# Mutations in a minibinder against a DUF669 domain-containing protein

The target is a DUF669 domain-containing protein.

Target sequence: MAIKMSYNSGFQVTPEGTYTVLVDDISIETAKNGNEYLSLRLAVQNNEIVKTIRIPYWQNADTGEYRLFDLMNIAKAFGIPEDTEYQSYDEFFAALSEYSEVPISVRIEHYTNPNTGKVSLNLRDIKPADDLQDLVNPFI

Starting binder sequence: NEKIPRTRFIVLPPDLPYPISLNTLRRIVRKRREALGDDDDLYKTRYLVYLKKPGSKKPPELIRSIDEDELDNQ

Computed backbone of the complex, before any changes:
Amino acid sequence: MAIKMSYNSGFQVTPEGTYTVLVDDISIETAKNGNEYLSLRLAVQNNEIVKTIRIPYWQNADTGEYRLFDLMNIAKAFGIPEDTEYQSYDEFFAALSEYSEVPISVRIEHYTNPNTGKVSLNLRDIKPADDLQDLVNPFI
Amino acid sequence: NEKIPRTRFIVLPPDLPYPISLNTLRRIVRKRREALGDDDDLYKTRYLVYLKKPGSKKPPELIRSIDEDELDNQ
Repeated sequence: MAIKMSYNSGFQVTPEGTYTVLVDDISIETAKNGNEYLSLRLAVQNNEIVKTIRIPYWQNADTGEYRLFDLMNIAKAFGIPEDTEYQSYDEFFAALSEYSEVPISVRIEHYTNPNTGKVSLNLRDIKPADDLQDLVNPFI
Repeated sequence: NEKIPRTRFIVLPPDLPYPISLNTLRRIVRKRREALGDDDDLYKTRYLVYLKKPGSKKPPELIRSIDEDELDNQ
């Protein structure tokens, strides 16, 4: 793979690292090709700016299923009780949306698509927030 | 070509007076839209409004679907 100059790619990307975040919006969005995805909006503080980012979770167009294991980790970090059952994806997403004021800890990693060069963000190490967080009230 | 569909989830505050009027639902949805501030002219948003009973461990229940067009109709 050759080194390619890209002058419009380095602005506004949230640095890799561990953050305390709120998931302050949950939406289902439809891409222009008709594929649906869950769009999670995170309120993130980096050292100088409180900003929001969106993390997509794509619905498989062939099966209609979502890969829920990362969302299950978010639910667990919110403290949703084990053995809670949901009758639909919409019911689950609505339940997650009620935790918009509950902080969680996530590690943001970058992924660069080797074919397009597009950088995306992945969430890892999702867990309840530690007591050292300041995001919940840093500017209220 | 028309706007792209978007669905948002809203769980109502637990202390609303019963019965909950449509005007109250519209006001809550408008306030949520304003608070998010990321509305995009590319999307046509539908709001799924859920009720969570205070103290209940059951999931929130869907009570109404409100299209964004209905908010601007007054």

Every structure and binding outcome described here is a computational prediction, not a measurement.

1. Carrying Y50F, the binder is predicted to bind more weakly than the starting design, which remains the incumbent. On the binder's second strand, Tyr50 rests against target Ala94. Phe50 also reaches target Asp90 and Glu91, while binder Pro59 loses touch with Glu91. A ring without its hydroxyl may suit these acidic neighbours less well.

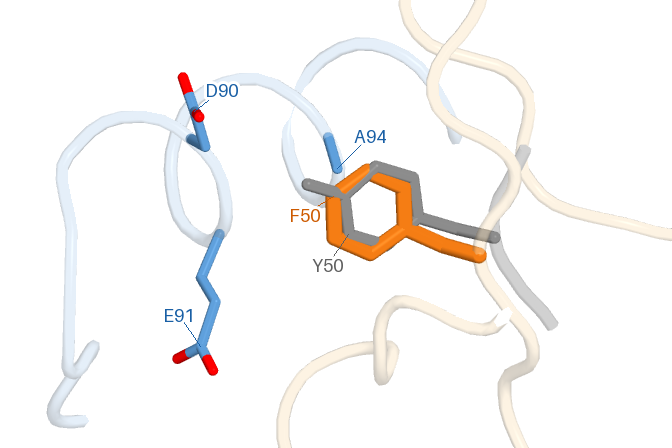
Y50F, with the old side chain in gray, the new one in orange, and target Asp90, Glu91 and Ala94 in blue. Throughout, dashed lines are the polar contacts of just the one model drawn; the text counts only contacts that most of the models share.

2. The next mutation is F9A, and the computed verdict is strongly destabilizing for binding. Phe9, on the binder's first strand, nestles among target Ile26, Ile28, Asp90, Phe93 and Ala94, between a strand and a helix. With alanine, no reliable complex emerges, probably because a methyl group leaves this largely hydrophobic pocket unfilled.

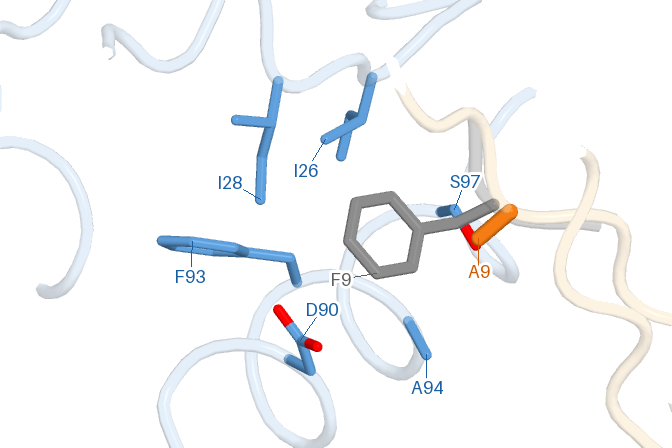
F9A overlaid on the earlier pose, among target Ile26, Ile28, Phe93 and Ala94.

3. If F9E is tested, it should come out far behind the incumbent. The binder again has no dependable placement. Glutamate is longer than alanine, but it would bury a charge among the target's nonpolar side chains and near Asp90, which would presumably repel it.

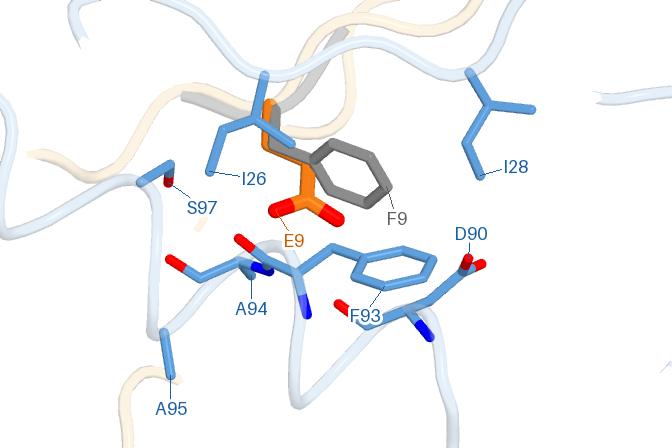
F9E overlaid on the earlier pose, among target Ile26, Ile28, Asp90 and Phe93.

4. Against the incumbent, F9Y/Y43L likely loses heavily on binding. The pair alters both the pocket-filling ring and binder Tyr43, a second-strand residue that leans on target Glu29. The resulting complex is too uncertain to interpret, and this design alone cannot assign the loss to either mutation.

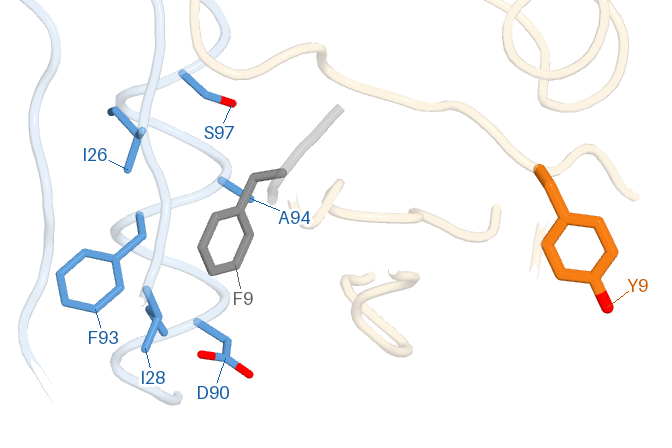
F9Y overlaid on the earlier pose, near target Ile28, Asp90 and Phe93.

5. With L36E, the modelled interaction is far weaker than the incumbent's. Leu36, in the binder's first helix, lies against target Asp25 and hydrogen-bonds through its backbone to target Arg41. The mutant finds no convincing fit, plausibly because a carboxylate is unwelcome beside target Asp24 and Asp25.

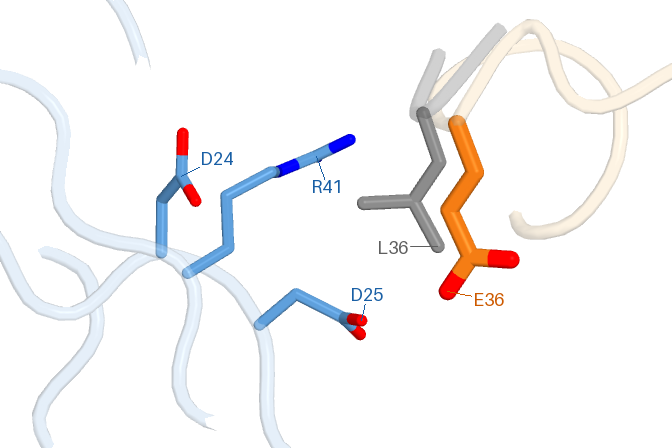
L36E with target Asp24, Asp25 and Arg41.

6. For R6F, the predicted verdict is a large destabilization of binding. Arg6, on the binder's first strand, lies across target Ser27 and Glu29 and forms a salt bridge with the latter. Phenylalanine offers bulk but no charge to pair with Glu29, which may be why no trustworthy complex appears.

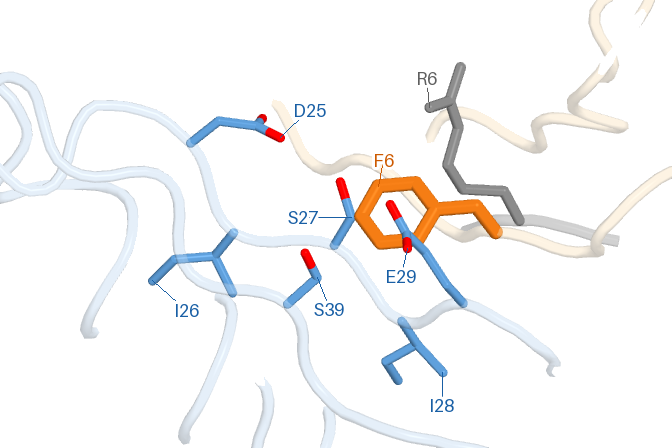
R6F overlaid on the earlier pose, beside target Ser27, Ile28 and Glu29.

7. Put to the test, V11T should come out ahead of the incumbent. Val11, on the binder's first strand, simply touches target Glu98. Thr11 keeps that contact, hydrogen-bonds to the backbone of target Ala94, and bonds to target Ser97 through both side chain and backbone. A hydroxyl on a residue of similar shape apparently satisfies polar groups that valine cannot. V11T is carried forward.

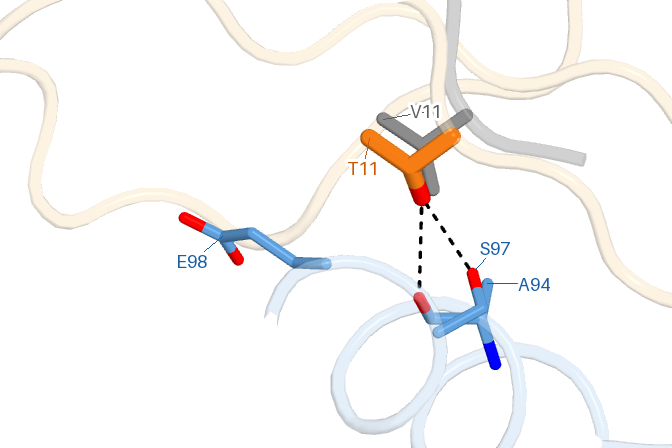
V11T with target Ala94, Ser97 and Glu98.

8. Against the new incumbent, L36M likely ties on binding. Binder Met36 gives up leucine's contact with target Asp24 but still meets Asp25 and Arg41 and retains the backbone hydrogen bond to Arg41. Another nonpolar chain of similar size seems to serve equally well, and Leu36 stays.

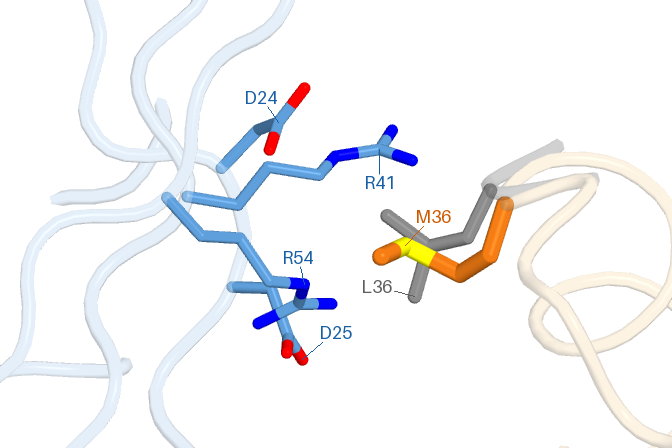
L36M with target Asp24, Asp25, Arg41 and Arg54.

9. Carrying L36Y/P59L, the binder is expected to bind far more weakly than the incumbent. Binder Tyr36 keeps the backbone bond to target Arg41, but its packing narrows to Asp25, and binder Arg32 loses its bond to target Asp24. In a binder loop, Pro59 touches target Tyr86 and Glu91, whereas Leu59 reaches only Tyr86. Both sites lose contacts, so either mutation could be responsible.

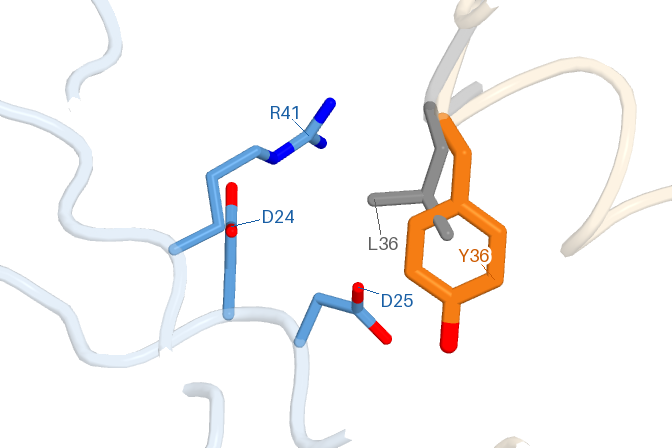
L36Y with target Asp24, Asp25 and Arg41.

10. The mutation R32L is computed to be severely destabilizing for binding. From the binder's first helix, Arg32 donates a hydrogen bond to the backbone of target Asp24. With leucine, the binder cannot be placed with confidence. A long, positive side chain probably suits this acidic edge better than a hydrocarbon does.

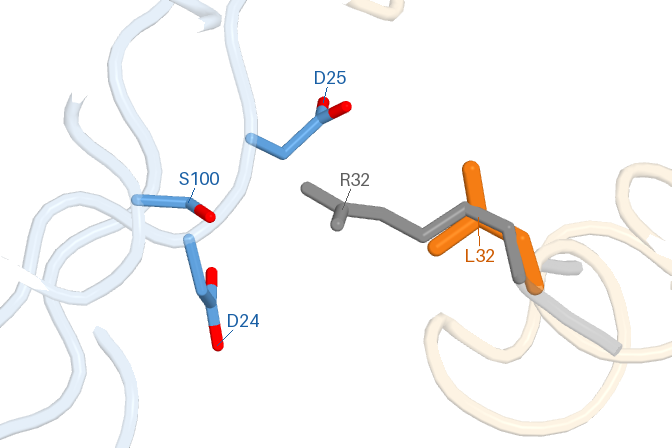
R32L overlaid on the earlier pose, near target Asp24, Asp25 and Ser100.

11. If R6T/L48R is tested, it should fall behind the incumbent. Binder Thr6 still touches target Glu29 but lacks arginine's salt bridge and its contact with Ser27, and binder Tyr43 also parts from Glu29. Position 48, on the binder's second strand, only grazes target Asp90 before and after. The missing salt bridge is a plausible cause, although neither mutation is isolated.

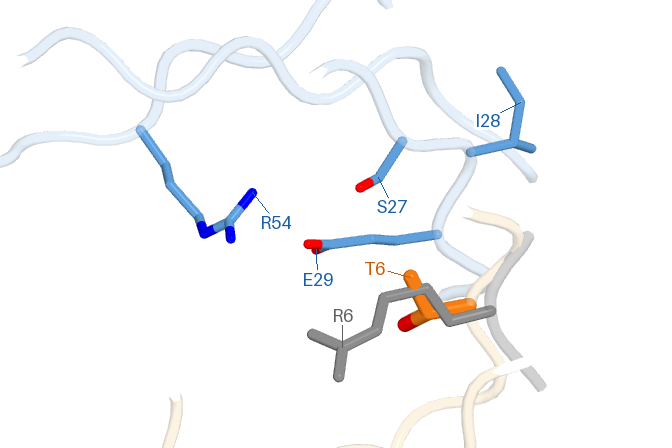
R6T with target Ser27, Ile28, Glu29 and Arg54.

12. Against the incumbent, F9Y alone likely ties on binding. Binder Tyr9 preserves the pocket contacts and the backbone bond to target Ile26, and adds a hydrogen bond to target Asp90 for no evident gain. This tolerance suggests that Y43L, or the combination, explains design 4, though that design also lacks Thr11. Phe9 is retained.

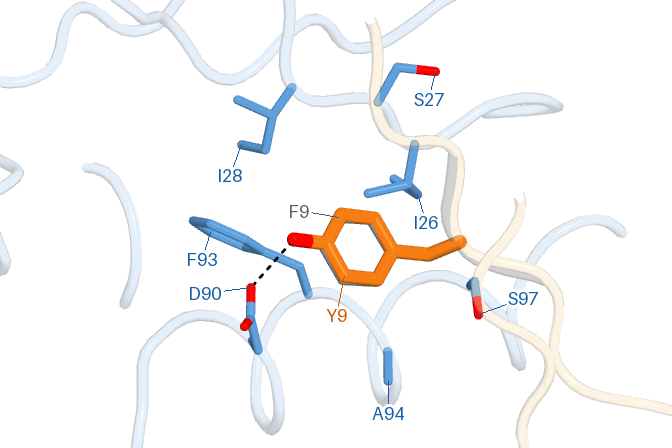
F9Y with target Ile26, Ile28, Asp90 and Phe93.

13. With K52H, the binder forms a predicted interaction stronger than the incumbent's. Lys52, on the binder's second strand, merely rests against target Glu98, while His52 also hydrogen-bonds to it. The shorter, stiffer side chain may hold a donor in a better position. Nearby, contact with target Tyr86 passes from binder Pro59 to Pro60. K52H joins V11T in the incumbent.

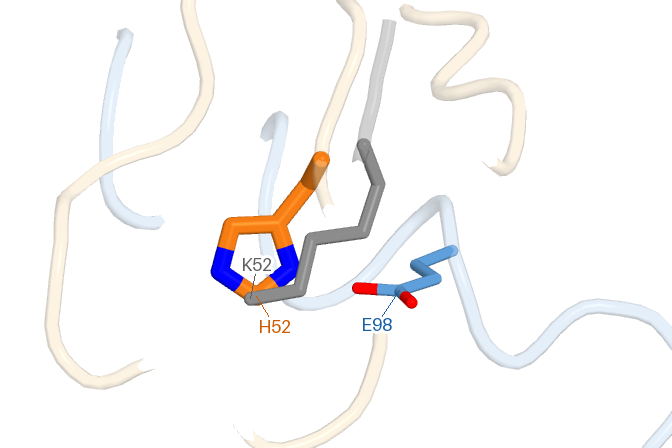
K52H with target Glu98.

14. For L36I, the computed verdict is neutral for binding. Like methionine, isoleucine at this binder position loses touch with target Asp24 but keeps the Asp25 contact and the backbone bond to Arg41. The site seems indifferent to the exact shape of a medium-sized nonpolar residue, and Leu36 stays.

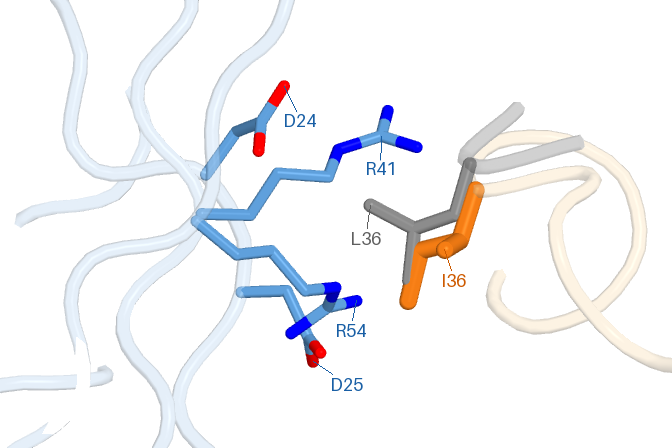
L36I with target Asp24, Asp25, Arg41 and Arg54.

15. In a test, R6L/R8N should finish far behind the incumbent. On the binder's first strand, Arg6 pairs with target Glu29, while Arg8 pairs with target Asp25 and hydrogen-bonds to Ser27. Without them, no credible bound arrangement is found. The salt bridges appear to outweigh any repulsion from nearby target Arg54, although the share due to Arg8 is unknown.

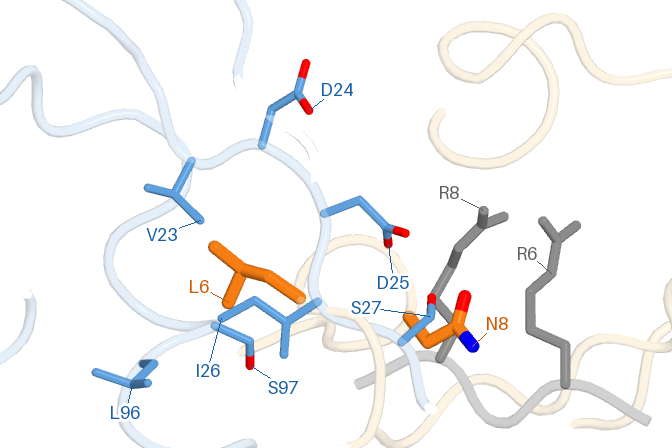
R6L/R8N overlaid on the earlier pose, near target Asp24, Asp25, Ile26 and Ser27.

16. Against the incumbent, R32L/P60Q likely loses by a wide margin. Pro60, in a binder loop, sits against target Tyr86, Ala94 and Ala95, and the mutant has no reliable placement. R32L is already damaging alone in design 10, so P60Q cannot be judged. Yet binder Arg32 only brushes target Ser100 in this incumbent, and its contacts do not explain its apparent importance.

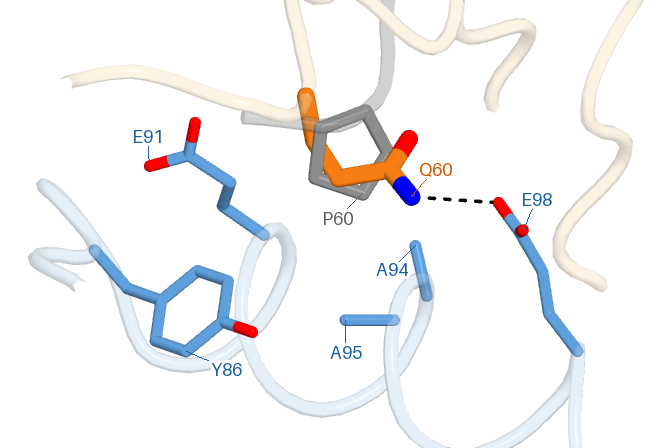
P60Q with target Tyr86, Glu91, Ala94 and Ala95.

17. Carrying R32K/P54R, the binder is predicted to bind more strongly than the incumbent. Binder Lys32 restores the hydrogen bond to the backbone of target Asp24. In the binder's loop, Pro54 scarcely reaches target Glu98, but the arginine replacing it forms a salt bridge and hydrogen bonds with Glu98 and lies against target Tyr99. Both mutations plausibly complement the acidic surface, and neither earns sole credit. Both are kept.

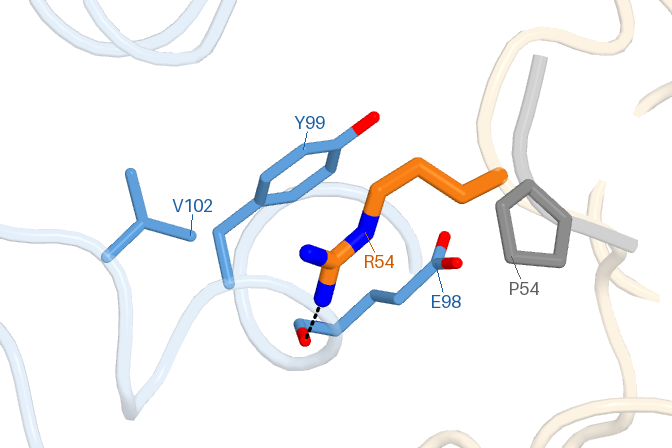
P54R with target Glu98, Tyr99 and Val102.

18. For K53A/K57I, the modelled verdict is strongly destabilizing for binding. Both lysines lie in a binder loop, where Lys53 hardly meets target Glu98, while Lys57 touches target Pro81 and hydrogen-bonds to the backbone of Glu82. The mutant yields no dependable complex. The lost bond or the reduced positive charge may be responsible, and the two mutations cannot be separated.

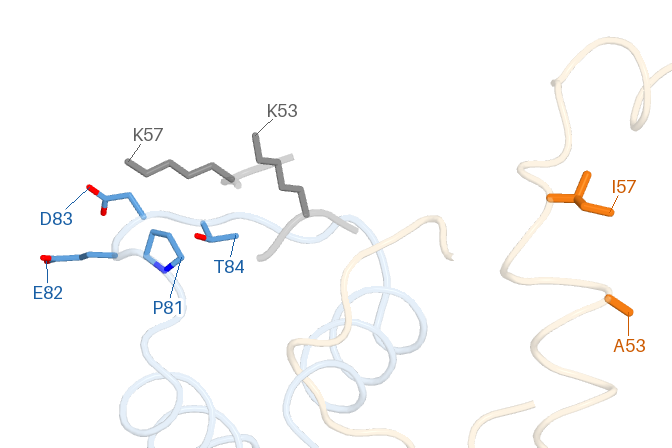
K53A/K57I overlaid on the earlier pose, near target Pro81, Glu82, Asp83 and Thr84.

The best design overall is design 17, which carries V11T/R32K/K52H/P54R. Its interface is modelled with confidence, and it is predicted to bind far better than the starting design.

Final binder sequence: NEKIPRTRFITLPPDLPYPISLNTLRRIVRKKREALGDDDDLYKTRYLVYLHKRGSKKPPELIRSIDEDELDNQ

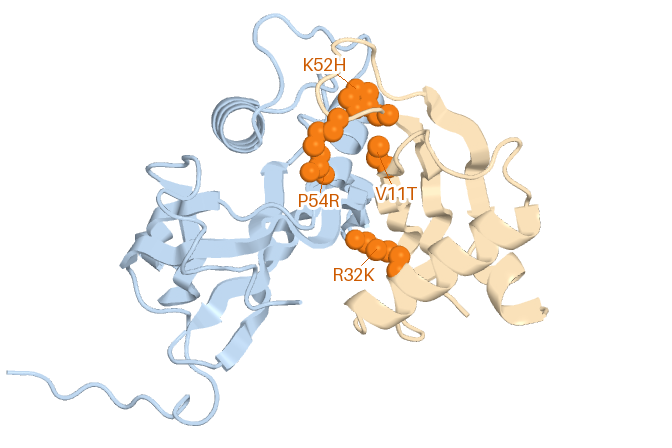
The final complex, with the target in pale blue, the binder in pale orange, and side chains that differ from the start as orange spheres.

The predictions favor a binder whose first strand pairs with the target's backbone at Ile26 and Ile28 and sets an aromatic ring, Phe9 or Tyr9, into the pocket beside target Phe93. Around this anchor they favor positive side chains facing target acids, with binder Arg6 at Glu29 and, less directly supported, Arg8 at Asp25. The binder's helix does best with lysine or arginine at position 32 and leucine, methionine or isoleucine at 36.

Along the target helix from Ala94 to Tyr99, the predictions reward hydrogen bonding from binder Thr11 and His52, and probably from binder Arg54, which is seen only together with Lys32.

They disfavor alanine or glutamate at binder position 9, an acid at 36, and nonpolar replacements at 6 or 32. On the weaker evidence of paired mutations, they also favor leaving binder Tyr43, Lys53, Lys57 and Pro59 in place and keeping a bulky ring away from position 36.